A Nanobody on a Helical Face of Dps: Side Chains and Their Partners

The most distinctive residue of this site is a tryptophan, carried on a helix of the target and flanked by an arginine and a phenylalanine. The target is Dps, the DNA starvation/stationary phase protection protein of bacteria, which shields DNA in starved cells. The binder is a nanobody, a single antibody domain that meets its target mainly through three loops, CDR1, CDR2 and CDR3. Both chains are numbered sequentially from their first residue.

Target sequence: MKLRKTRHPLDKQSREKSVALLNDFLVLAIDLRLQVKQAHWNVRGPNFISLHELFDRLAGELEETIDELAERVTALGGRALGTANRIASKTDLDDLPKKATGGAELVALIADRYASVAECAGLAIERAQKVDDEVTADLFIKTAHGLDRALWFLEATLEVAPEPCGCEESCSVPSPESDGVAADMKSGA

Starting binder sequence: DVQLQESGGGSVQAGGSLTLSCTASGLLSDEIITGWYRQAPGKERELIATILPGDIPFYKDSVQGRFIITRDNTGDNTKSTVTLQMNRLKPEDTAVYYCNTHDVYFRRKTWGQGTRVTVSS

In silico complex, binder last:
């Protein structure tokens, strides 16, 4: 895609790479917001009012993040790409199960998606740095912090004592898993 | 440093009410999660209620509808008080109750000393 001319100090190749990176991440952010909003509409059971409010707040925070990412694309001379057809064709997030029912189940599903998008934000930081776009890297750092904070709120709603073992099956290297909240909220399967 | 002061424990007859209070003071952010835990004799400590920033409360099923957690927002970040109103108490609610704060910005967890609640039948 052709970039418009700009006085921005980054060279054209760096701007092209950052635009592609931002537009790819924007797909995940938009899909996540839609899934959080769907959880907000459908949550039932104990703590319904609080979960209804929490999901709505998280969706609003994602909307602000989406706007910041999209505006960085245009600041670099690109075109922000966020239509439903693009999201559906490019997203790597699993869709929410249509039959998801309890509030605890929805929290766990949304937390899994937040964790996946946070991992992608971490990779995006590294890639923005490799093209010398430190301002885009800073935006992804801010985004990653917000995703981590939201994940921590989601996990704090779970009724569980922390597990003593923090080891996951991910090469025994601790990833950005949060401290021990999710263990009680295994799905009923 | 953050200091927690818990109050409001004691003995009550079944069906009665008690209000626990947890006041945090010191260097605080505006991103504090506060939880009430309890530990009955011979049992593990369990989280029973939590309140997120923005004053969003969550409850364990065993206390839903009987316990109410609230935060007193006094408009500055040097003091924060969270209360747990416990209604229709049952003998099964007998435990030591602990307040825990987790400041997300400073990554600091602080526990209260615990306050005993005894509910007699």
């Amino acid at each position: 895609m052709k970039l418009r001319k700009t006085r921005h100090p980054l060279d054209k190749q760096s701007r092209e790479k950052s635009v592609a990176l931002l537009n790819d991440f924007l797909v995940l952010a938009i899909d996540l917001r839609l899934q959080v909003k769907q959880a907000h509409w459908n949550v039932r059971g104990p703590n319904f009012i609080s979960l209804h409010e929490l999901f709505d707040r998280l969706a609003g925070e994602l909307e602000e993040t989406i706007d910041e990412l999209a505006e960085r694309v245009t600041a670099l001379g690109g075109r922000a790409l966020g239509t439903a057809n693009r999201i559906a064709s490019k997203t790597d997030l699993d869709d929410l199960p249509k039959k998801a029912t309890g509030g605890a189940e929805l929290v766990a599903l949304i937390a899994d998606r937040y964790a996946s998008v946070a991992e992608c934000a971490g990779l995006a930081i590294e890639r923005a740095q490799k093209v010398d776009d430190e301002v885009t890297a800073d935006l992804f750092i801010k985004t990653a912090h917000g995703l981590d904070r939201a994940l921590w709120f989601l996990e704090a709603t779970l009724e569980v004592a922390p597990e003593p073992c923090g080891c996951e099956e991910s090469c025994s290297v601790p990833s950005p898993e949060s401290d021990g909240v999710a263990a009680d909220m295994k799905s009923g399967a | 440093d953050v200091q927690l002061q818990e109050s409001g424990g004691g003995s009550v007859q079944a069906g009665g009410s008690l209000t626990l209070s947890c006041t945090a003071s010191g260097l605080l952010s505006d991103e504090i999660i506060t939880g009430w835990y309890r530990q009955a004799p011979g049992k593990e400590r369990e989280l029973i209620a939590t309140i997120l920033p923005g004053d969003i409360p969550f409850y364990k099923d065993s206390v839903q509808g009987r316990f109410i957690i609230t935060r007193d927002n006094t408009g500055d970040n040097t003091k924060s008080t969270v209360t747990l109103q416990m209604n229709r108490l049952k003998p099964e609610d007998t435990a030591v109750y602990y307040c825990n704060t987790h400041d997300v910005y400073f990554r600091r967890k602080t526990w209260g000393q615990g306050t005993r609640v005894t509910v007699s039948s």

The tryptophan is the target's Trp152, and its neighbors are Arg149 and Phe153. In the starting complex, the binder's His102 and Val104, both in CDR3, pack on Trp152. Glu31 in CDR1 forms a salt bridge with Arg149, and Ile33 lies against Phe153 and Ala156. CDR2 covers the rest: Leu52, Pro53, Ile56 and Phe58 supply mostly nonpolar contacts, while the backbones of Pro57 and Tyr59 hydrogen-bond to the target's Ser50 and Asn47.

All of these structures and effects are computed predictions, and no experiment has tested them. Each candidate below is compared with the parent, the best design so far.

The first candidate carries aspartate in place of Pro57, lysine in place of Tyr59 and arginine in place of Val104. In the parent, the first two positions offer backbone hydrogen bonds to the target's Ser50 and Asn47, and Val104 packs on Trp152. Engagement of the target by this variant is predicted to wane sharply, so the parent stays. The model finds no reliable placement for the new side chains. One plausible factor is that arginine brings positive charge close to the target's Arg149, but the three substitutions are not separated.

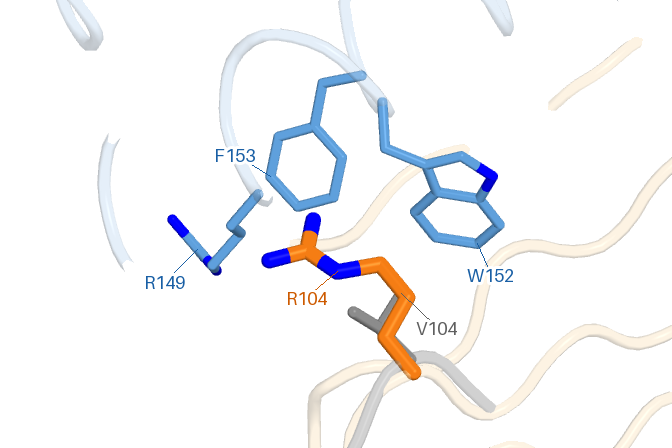
Close-up of arginine in place of Val104, laid onto the earlier pose, with the old side chain gray, the new one orange and the target's Arg149, Trp152 and Phe153 blue. In every panel, a dashed line is a polar contact in that particular model; some don't hold up in repeat predictions, and the text doesn't count them.

The next candidate places tryptophan in place of Gly54 and isoleucine in place of Phe58, both in CDR2. Gly54 makes only slight contact with the target's Glu53 and Arg57, whereas Phe58 packs on Asn47, Ser50, Leu51, Leu54 and Thr157. For the binder in complex with the target, the pair is predicted to be a strongly affinity-enhancing change, and it becomes the parent. Trp54 now packs on the target's Leu54, Arg57, Leu58, Glu61 and Phe153; Ile58 keeps Asn47 and Thr157 and adds Val160. The large aromatic surface gained at position 54 probably helps, though neither substitution is tested alone.

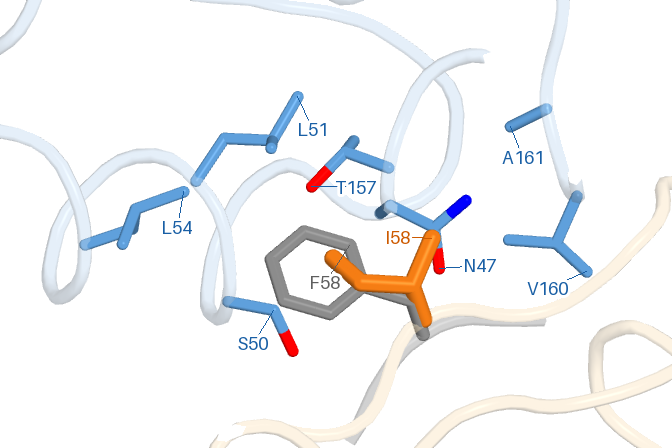
Close-up of isoleucine in place of Phe58, near the target's Asn47, Leu54, Thr157 and Val160.

Tyrosine in place of Phe106, in CDR3, is a single substitution that adds one hydroxyl group. Phe106 has no steady contact with the target. The variant's predicted affinity for the target is maintained at about the same level, and the parent is kept. Tyr106 makes no steady contact either, which fits the small effect.

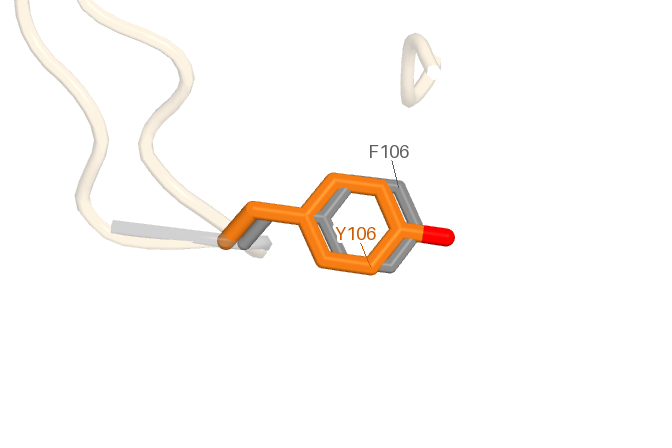
Close-up of tyrosine in place of Phe106, with no target residue close enough to be drawn.

Three substitutions come together next: valine in place of Ile33, tryptophan in place of Leu52 and histidine in place of Pro57. Ile33 packs on the target's Phe153, Leu52 packs on Leu54, and the backbone of Pro57 hydrogen-bonds to Ser50. The predicted affinity annotation is a large decline from the parent, which is retained. No dependable pose emerges, so the new contacts cannot be read. Tryptophan is much bulkier than leucine and may not fit at position 52, but the trio leaves the cause open.

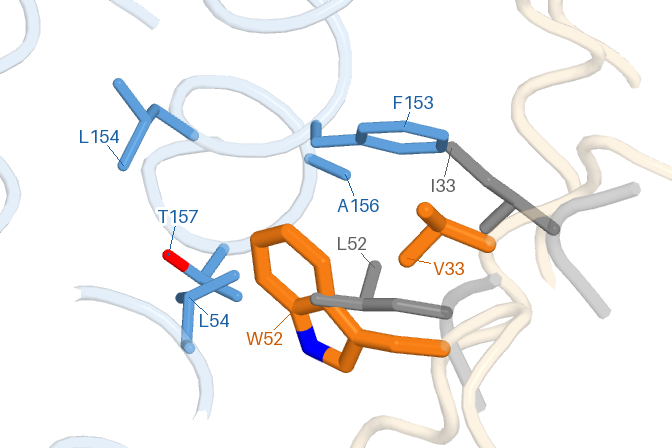
Close-up of tryptophan in place of Leu52 and valine in place of Ile33, near the target's Leu54, Phe153, Ala156 and Thr157.

Another CDR2 trio has phenylalanine in place of Leu52, histidine in place of Trp54 and glutamine in place of Ile58. Leu52 packs on the target's Leu54; Trp54 covers Leu54, Arg57, Leu58, Glu61 and Phe153; Ile58 touches Asn47, Thr157 and Val160. The combined effect on binding is predicted to be strongly detrimental, and the parent remains in place. The modelled complex is too uncertain to show what replaces those contacts. Histidine and glutamine are more polar than the residues they replace, which may suit this largely nonpolar patch poorly.

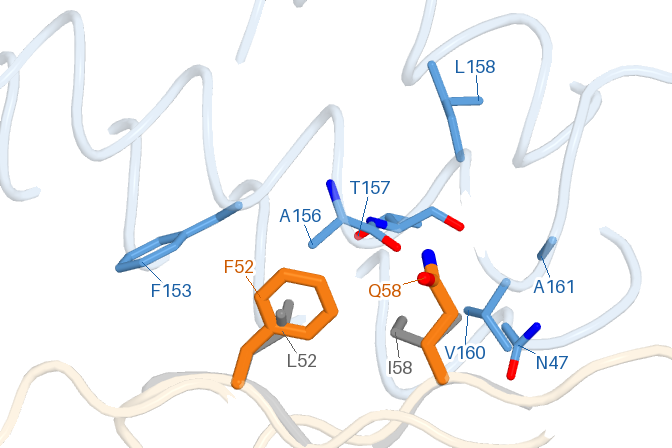
Close-up of glutamine in place of Ile58 and phenylalanine in place of Leu52, laid onto the earlier pose near the target's Asn47, Phe153, Thr157 and Val160.

Methionine in place of Ile33 is now paired with aspartate in place of Trp54. Ile33 packs on the target's Phe153, and Trp54 spans the five residues just listed. Engagement of the target by the double variant is predicted to wane greatly, leaving the parent as it was. Again the model does not settle on a pose. Aspartate is small and charged, so it cannot replace the aromatic surface of tryptophan; that is a likely contributor, although methionine's share is unknown.

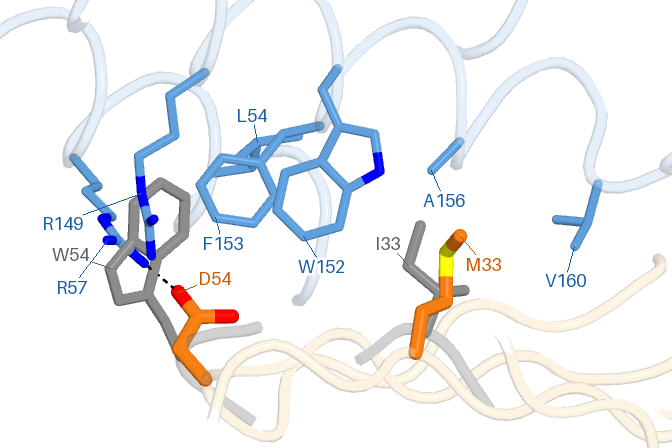
Close-up of aspartate in place of Trp54 and methionine in place of Ile33, near the target's Leu54, Arg57, Trp152 and Phe153.

Tyrosine in place of Ile56 stands alone. Ile56 packs on the target's Ser50, Glu53 and Leu54. For the binder in complex with the target, this is predicted to be a strongly affinity-reducing change, and the parent holds. Tyr56 keeps all three contacts and adds a hydrogen bond to the target's Arg57, yet the pose shifts. The binder's Trp54 loses Leu58 and Glu61, and its Leu47 loses Val160, while Ile58 gains Leu51 and Arg107 gains Trp152. The larger side chain may disturb its surroundings more than its new bond repays.

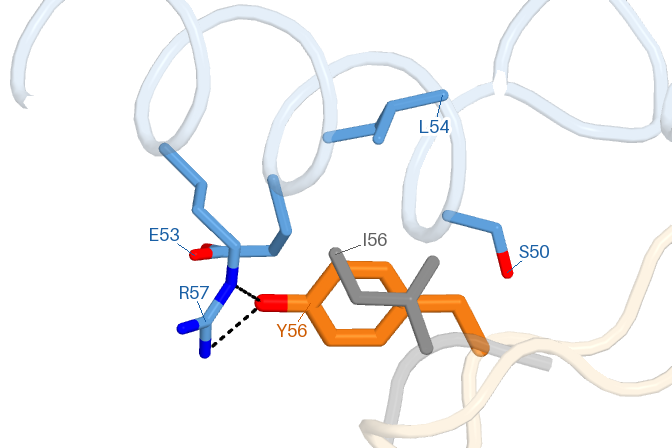
Close-up of tyrosine in place of Ile56, near the target's Ser50, Glu53, Leu54 and Arg57.

The next candidate combines valine in place of Ile33, lysine in place of Pro53 and isoleucine in place of Val104. Ile33 and Pro53 both pack on the target's Phe153, and Val104 packs on Trp152. The variant's predicted affinity for the target decreases by a large margin, and the parent is unchanged. Yet the contacts look richer: Val33 touches Trp152 and Phe153, Lys53 adds a salt bridge with Glu61 while still touching Phe153, and Ile104 reaches Arg149, Trp152 and Phe153. The pose shifts, but the listed contacts do not explain the loss.

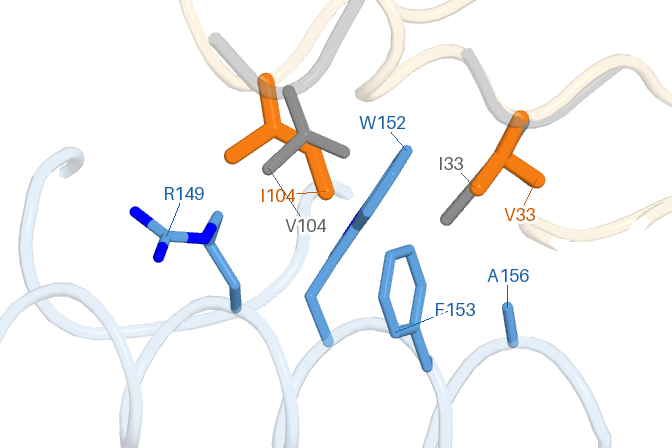
Close-up of isoleucine in place of Val104 and valine in place of Ile33, with the old binder laid onto the new pose near the target's Arg149, Trp152, Phe153 and Ala156.

At position 50, at the start of CDR2, tryptophan takes the place of Thr50, which makes only marginal contact with the target's Val160. The predicted affinity annotation shows a large decline from the parent, so Thr50 stays. Trp50 packs on Glu159, and its side chain hydrogen-bonds to the backbone of Ala156, but the whole pose moves. Its bulk is probably hard to accommodate here.

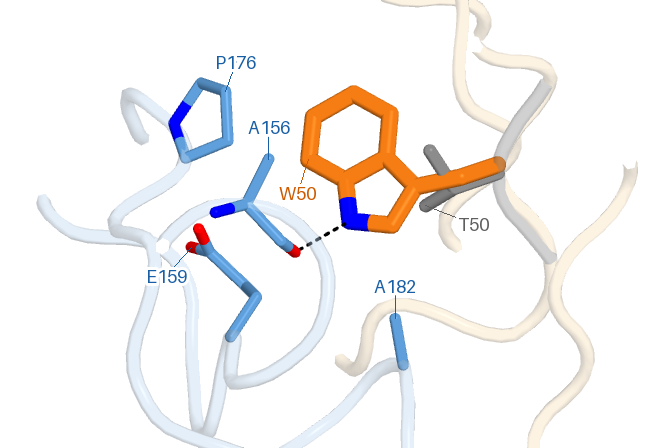
Close-up of tryptophan in place of Thr50, with the old binder laid onto the new pose near the target's Ala156 and Glu159.

The same position is now given isoleucine in place of Thr50, again as the only substitution. The effect on binding is predicted to be favorable, by a clear but not large margin, and Ile50 joins the parent. It packs on the target's Ala156 and Val160, while the binder's Ile58 lets go of Asn47. A medium-sized nonpolar side chain plausibly suits these two nonpolar neighbors.

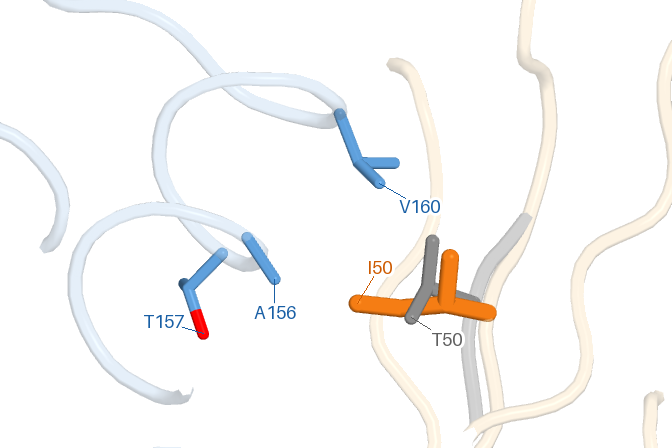
Close-up of isoleucine in place of Thr50, near the target's Ala156, Thr157 and Val160.

Tyrosine in place of Ile33 comes with glutamate in place of Tyr59. Ile33 packs on the target's Trp152 and Phe153, and the backbone of Tyr59 hydrogen-bonds to Asn47. Engagement of the target is predicted to wane plainly, and the parent is kept. Tyr33 packs on Phe153 and Ala156, and Glu59 preserves the backbone bond. The binder's Asp61 and Gln64 gain contacts with Pro46 and Asn47, while Trp54 loses Leu58. These modest exchanges do not clearly account for the result.

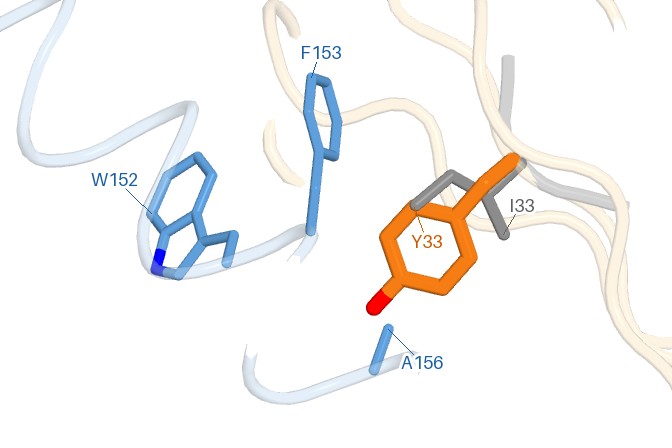
Close-up of tyrosine in place of Ile33, near the target's Trp152, Phe153 and Ala156.

Methionine in place of Glu31, leucine in place of Ile50 and tyrosine in place of Leu52 form the next trio. Glu31 packs on and salt-bridges the target's Arg149, Ile50 packs on Ala156 and Val160, and Leu52 packs on Leu54. For the binder in complex with the target, the trio is predicted to be a strongly affinity-reducing change, and the parent survives. Met31 packs on Phe153 instead, and Leu50 keeps both of its partners. Tyr52 packs on Phe153 and hydrogen-bonds to Thr157 and to the backbones of Phe153 and Thr157. Ile58 and Val104 gain contacts, but Trp54 loses Leu54, Leu58 and Glu61. Losing the charge pair with Arg149 is one likely cost among several.

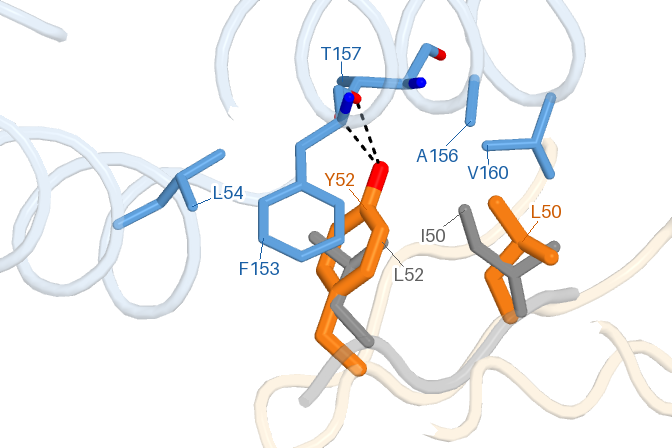
Close-up of tyrosine in place of Leu52 and leucine in place of Ile50, near the target's Leu54, Phe153, Ala156 and Val160.

Methionine in place of Glu31 returns, this time with threonine in place of Ile50. The parent residues are the salt-bridge partner of the target's Arg149 and the side chain packed on Ala156 and Val160. The variant's affinity for the target is predicted to decrease plainly, and neither substitution is carried forward. Met31 packs on Phe153, Thr50 barely reaches Val160, and Ile33 gains Ala156. Both the lost charge pair and the lost nonpolar contact may contribute.

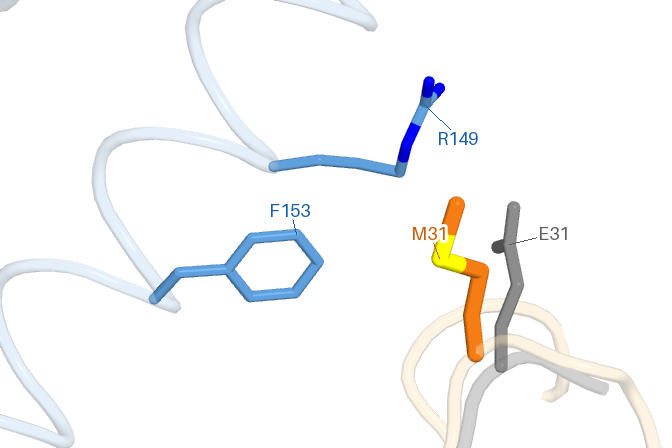
Close-up of methionine in place of Glu31, near the target's Arg149 and Phe153.

Asparagine in place of Ile56, arginine in place of Pro57 and lysine in place of Val104 are tried together. Ile56 packs on the target's Ser50, Glu53 and Leu54, the backbone of Pro57 hydrogen-bonds to Ser50, and Val104 packs on Trp152. The predicted affinity annotation is again a large decline, with the parent retained. The side chain of Asn56 hydrogen-bonds to the backbone of Ser50, Arg57 keeps its backbone bond, and Lys104 still packs on Trp152. Ile58 gains Asn47 and Lys109 gains a salt bridge with Glu159, but Leu52 loses Leu54, and Trp54 loses Leu58 and Glu61. Replacing nonpolar side chains with polar ones is a probable cause.

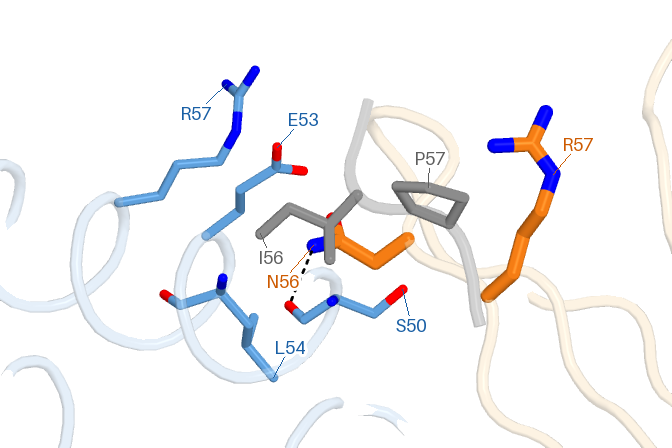
Close-up of asparagine in place of Ile56 and arginine in place of Pro57, near the target's Ser50, Glu53, Leu54 and Arg57.

The next candidate has threonine in place of Ile50, leucine in place of Val104 and proline in place of Lys109. Ile50 packs on the target's Ala156 and Val160, Val104 packs on Trp152, and Lys109 has no steady contact. The effect on binding is predicted to be favorable, a plain improvement, and all three substitutions enter the parent. Leu104 packs on His145, Arg149 and Trp152; Thr50 barely meets Val160, and Pro109 touches nothing steadily. The binder's His102 gains a hydrogen bond to Trp152, and Ile33 exchanges Phe153 for Ala156. Leucine's larger nonpolar surface is a reasonable explanation, but the trio does not isolate it.

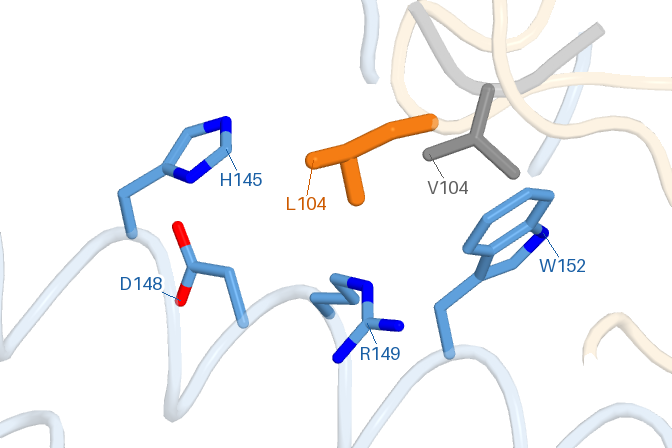
Close-up of leucine in place of Val104, with the old binder laid onto the new pose near the target's His145, Asp148, Arg149 and Trp152.

Valine in place of Leu52 is combined with alanine in place of Pro57. Leu52 packs on the target's Leu54 and Phe153, and the backbone of Pro57 hydrogen-bonds to Ser50. Engagement of the target is predicted to wane severely, and the parent remains. Ala57 retains the backbone bond, but Val52 only grazes Phe153 and Ala156. Ile33 regains Phe153, and Ile58 gains Asn47 and Leu51. The shorter valine probably gives up useful nonpolar contact.

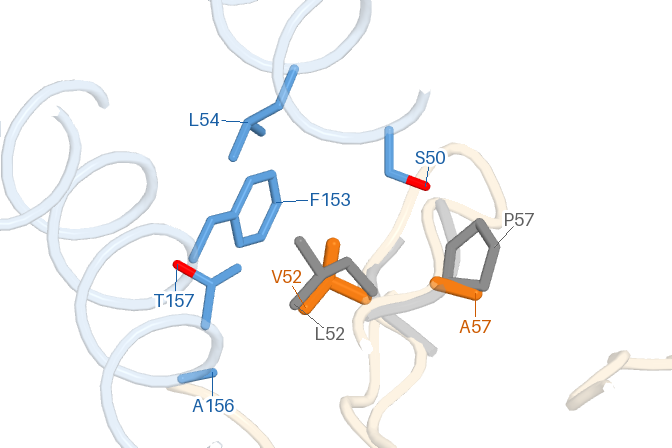
Close-up of valine in place of Leu52 and alanine in place of Pro57, near the target's Ser50, Leu54, Phe153 and Ala156.

Two larger side chains enter CDR2 together: tryptophan in place of Pro53 and arginine in place of Ile56. Pro53 packs on the target's Phe153, and Ile56 on Ser50, Glu53 and Leu54. For the binder in complex with the target, the pair is predicted to be a strongly affinity-reducing change, and the parent stands. With no trustworthy pose, the new contacts remain unknown. Added bulk and a charge in place of a nonpolar side chain are both possible causes.

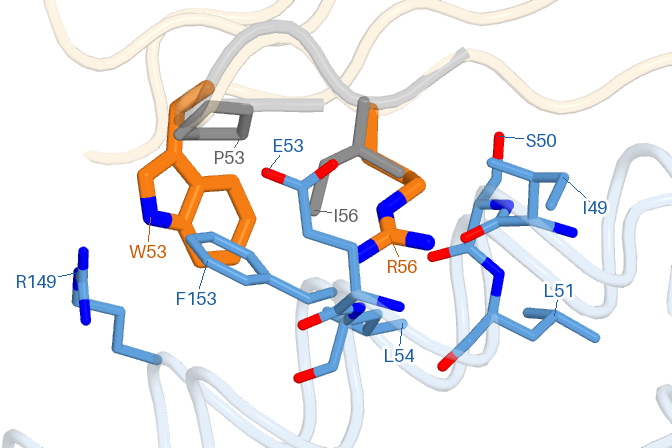
Close-up of arginine in place of Ile56 and tryptophan in place of Pro53, laid onto the earlier pose near the target's Ser50, Glu53, Leu54 and Phe153.

Isoleucine in place of Glu31 is tested alone. Glu31 packs on the target's Arg149 and Trp152 and forms the salt bridge with Arg149. The variant's predicted affinity for the target decreases plainly, and Glu31 is kept. Ile31 packs on Phe153, which Ile33 also gains, but Leu52 loses Phe153 and His102 loses both its packing and its hydrogen bond to Trp152. An uncharged side chain cannot pair with Arg149, which likely accounts for part of the decline.

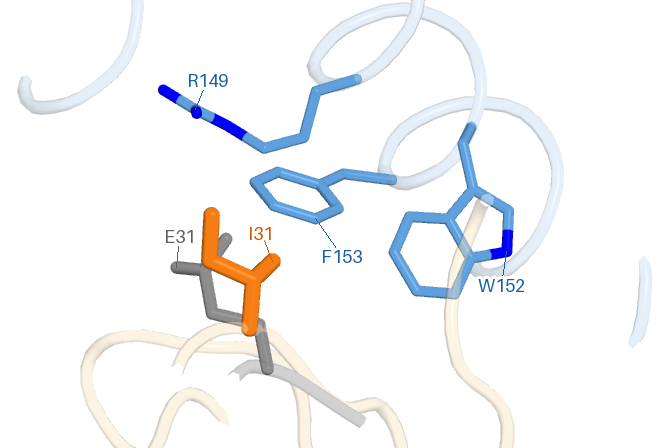
Close-up of isoleucine in place of Glu31, near the target's Arg149, Trp152 and Phe153.

The parent at this point is the best design overall. It differs from the starting binder by Trp54, Ile58, Leu104 and Pro109, with threonine back at position 50, and its predicted affinity is far better than the starting design's.

Final binder sequence: DVQLQESGGGSVQAGGSLTLSCTASGLLSDEIITGWYRQAPGKERELIATILPWDIPIYKDSVQGRFIITRDNTGDNTKSTVTLQMNRLKPEDTAVYYCNTHDLYFRRPTWGQGTRVTVSS

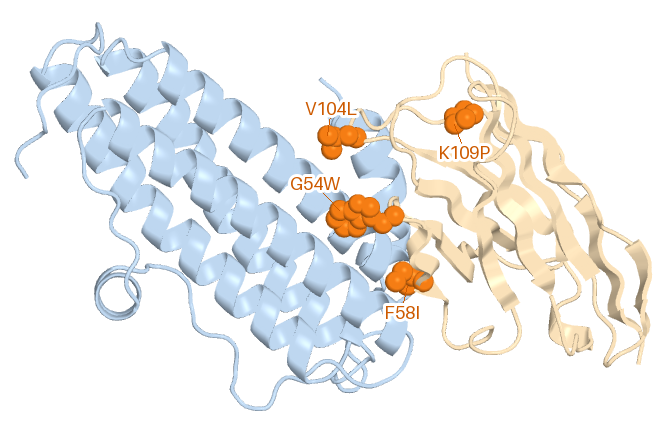
The whole final complex, with the target pale blue, the binder pale orange and the side chains that differ from the start shown as orange spheres.

What the predictions favor at this site is a nonpolar surface with one well-placed negative charge. The charge belongs at position 31, where glutamate pairs with the target's Arg149: isoleucine alone is predicted to be worse, and methionine appears only in weaker combinations. Position 54 favors tryptophan, which spreads over the target's Leu54, Arg57, Leu58, Glu61 and Phe153; histidine and aspartate there occur only in much weaker candidates.

Around it, leucine at 52 and isoleucine at 56 are best left alone. Both smaller and larger replacements at 52 accompany large losses, and at 56 even tyrosine, tested singly, is strongly unfavorable despite an added hydrogen bond. Isoleucine at 33 and proline at 53 also outlast every alternative, though always in combinations. Position 58 appears to suit isoleucine, with less certainty.

Against the target's Trp152, position 104 favors leucine. Arginine and lysine there belong to much weaker candidates, but so does isoleucine, so being nonpolar may not be enough. Position 50 should avoid tryptophan; isoleucine improves on threonine in one parent, yet threonine returns within a better trio, so the choice depends on context or remains unresolved. At 57 and 59 the contact comes from the backbone and can survive a changed side chain, which does not make every substitution there safe. The broadest lesson is that added contacts do not guarantee a better prediction: a new bond can come with a shifted pose and lost packing elsewhere.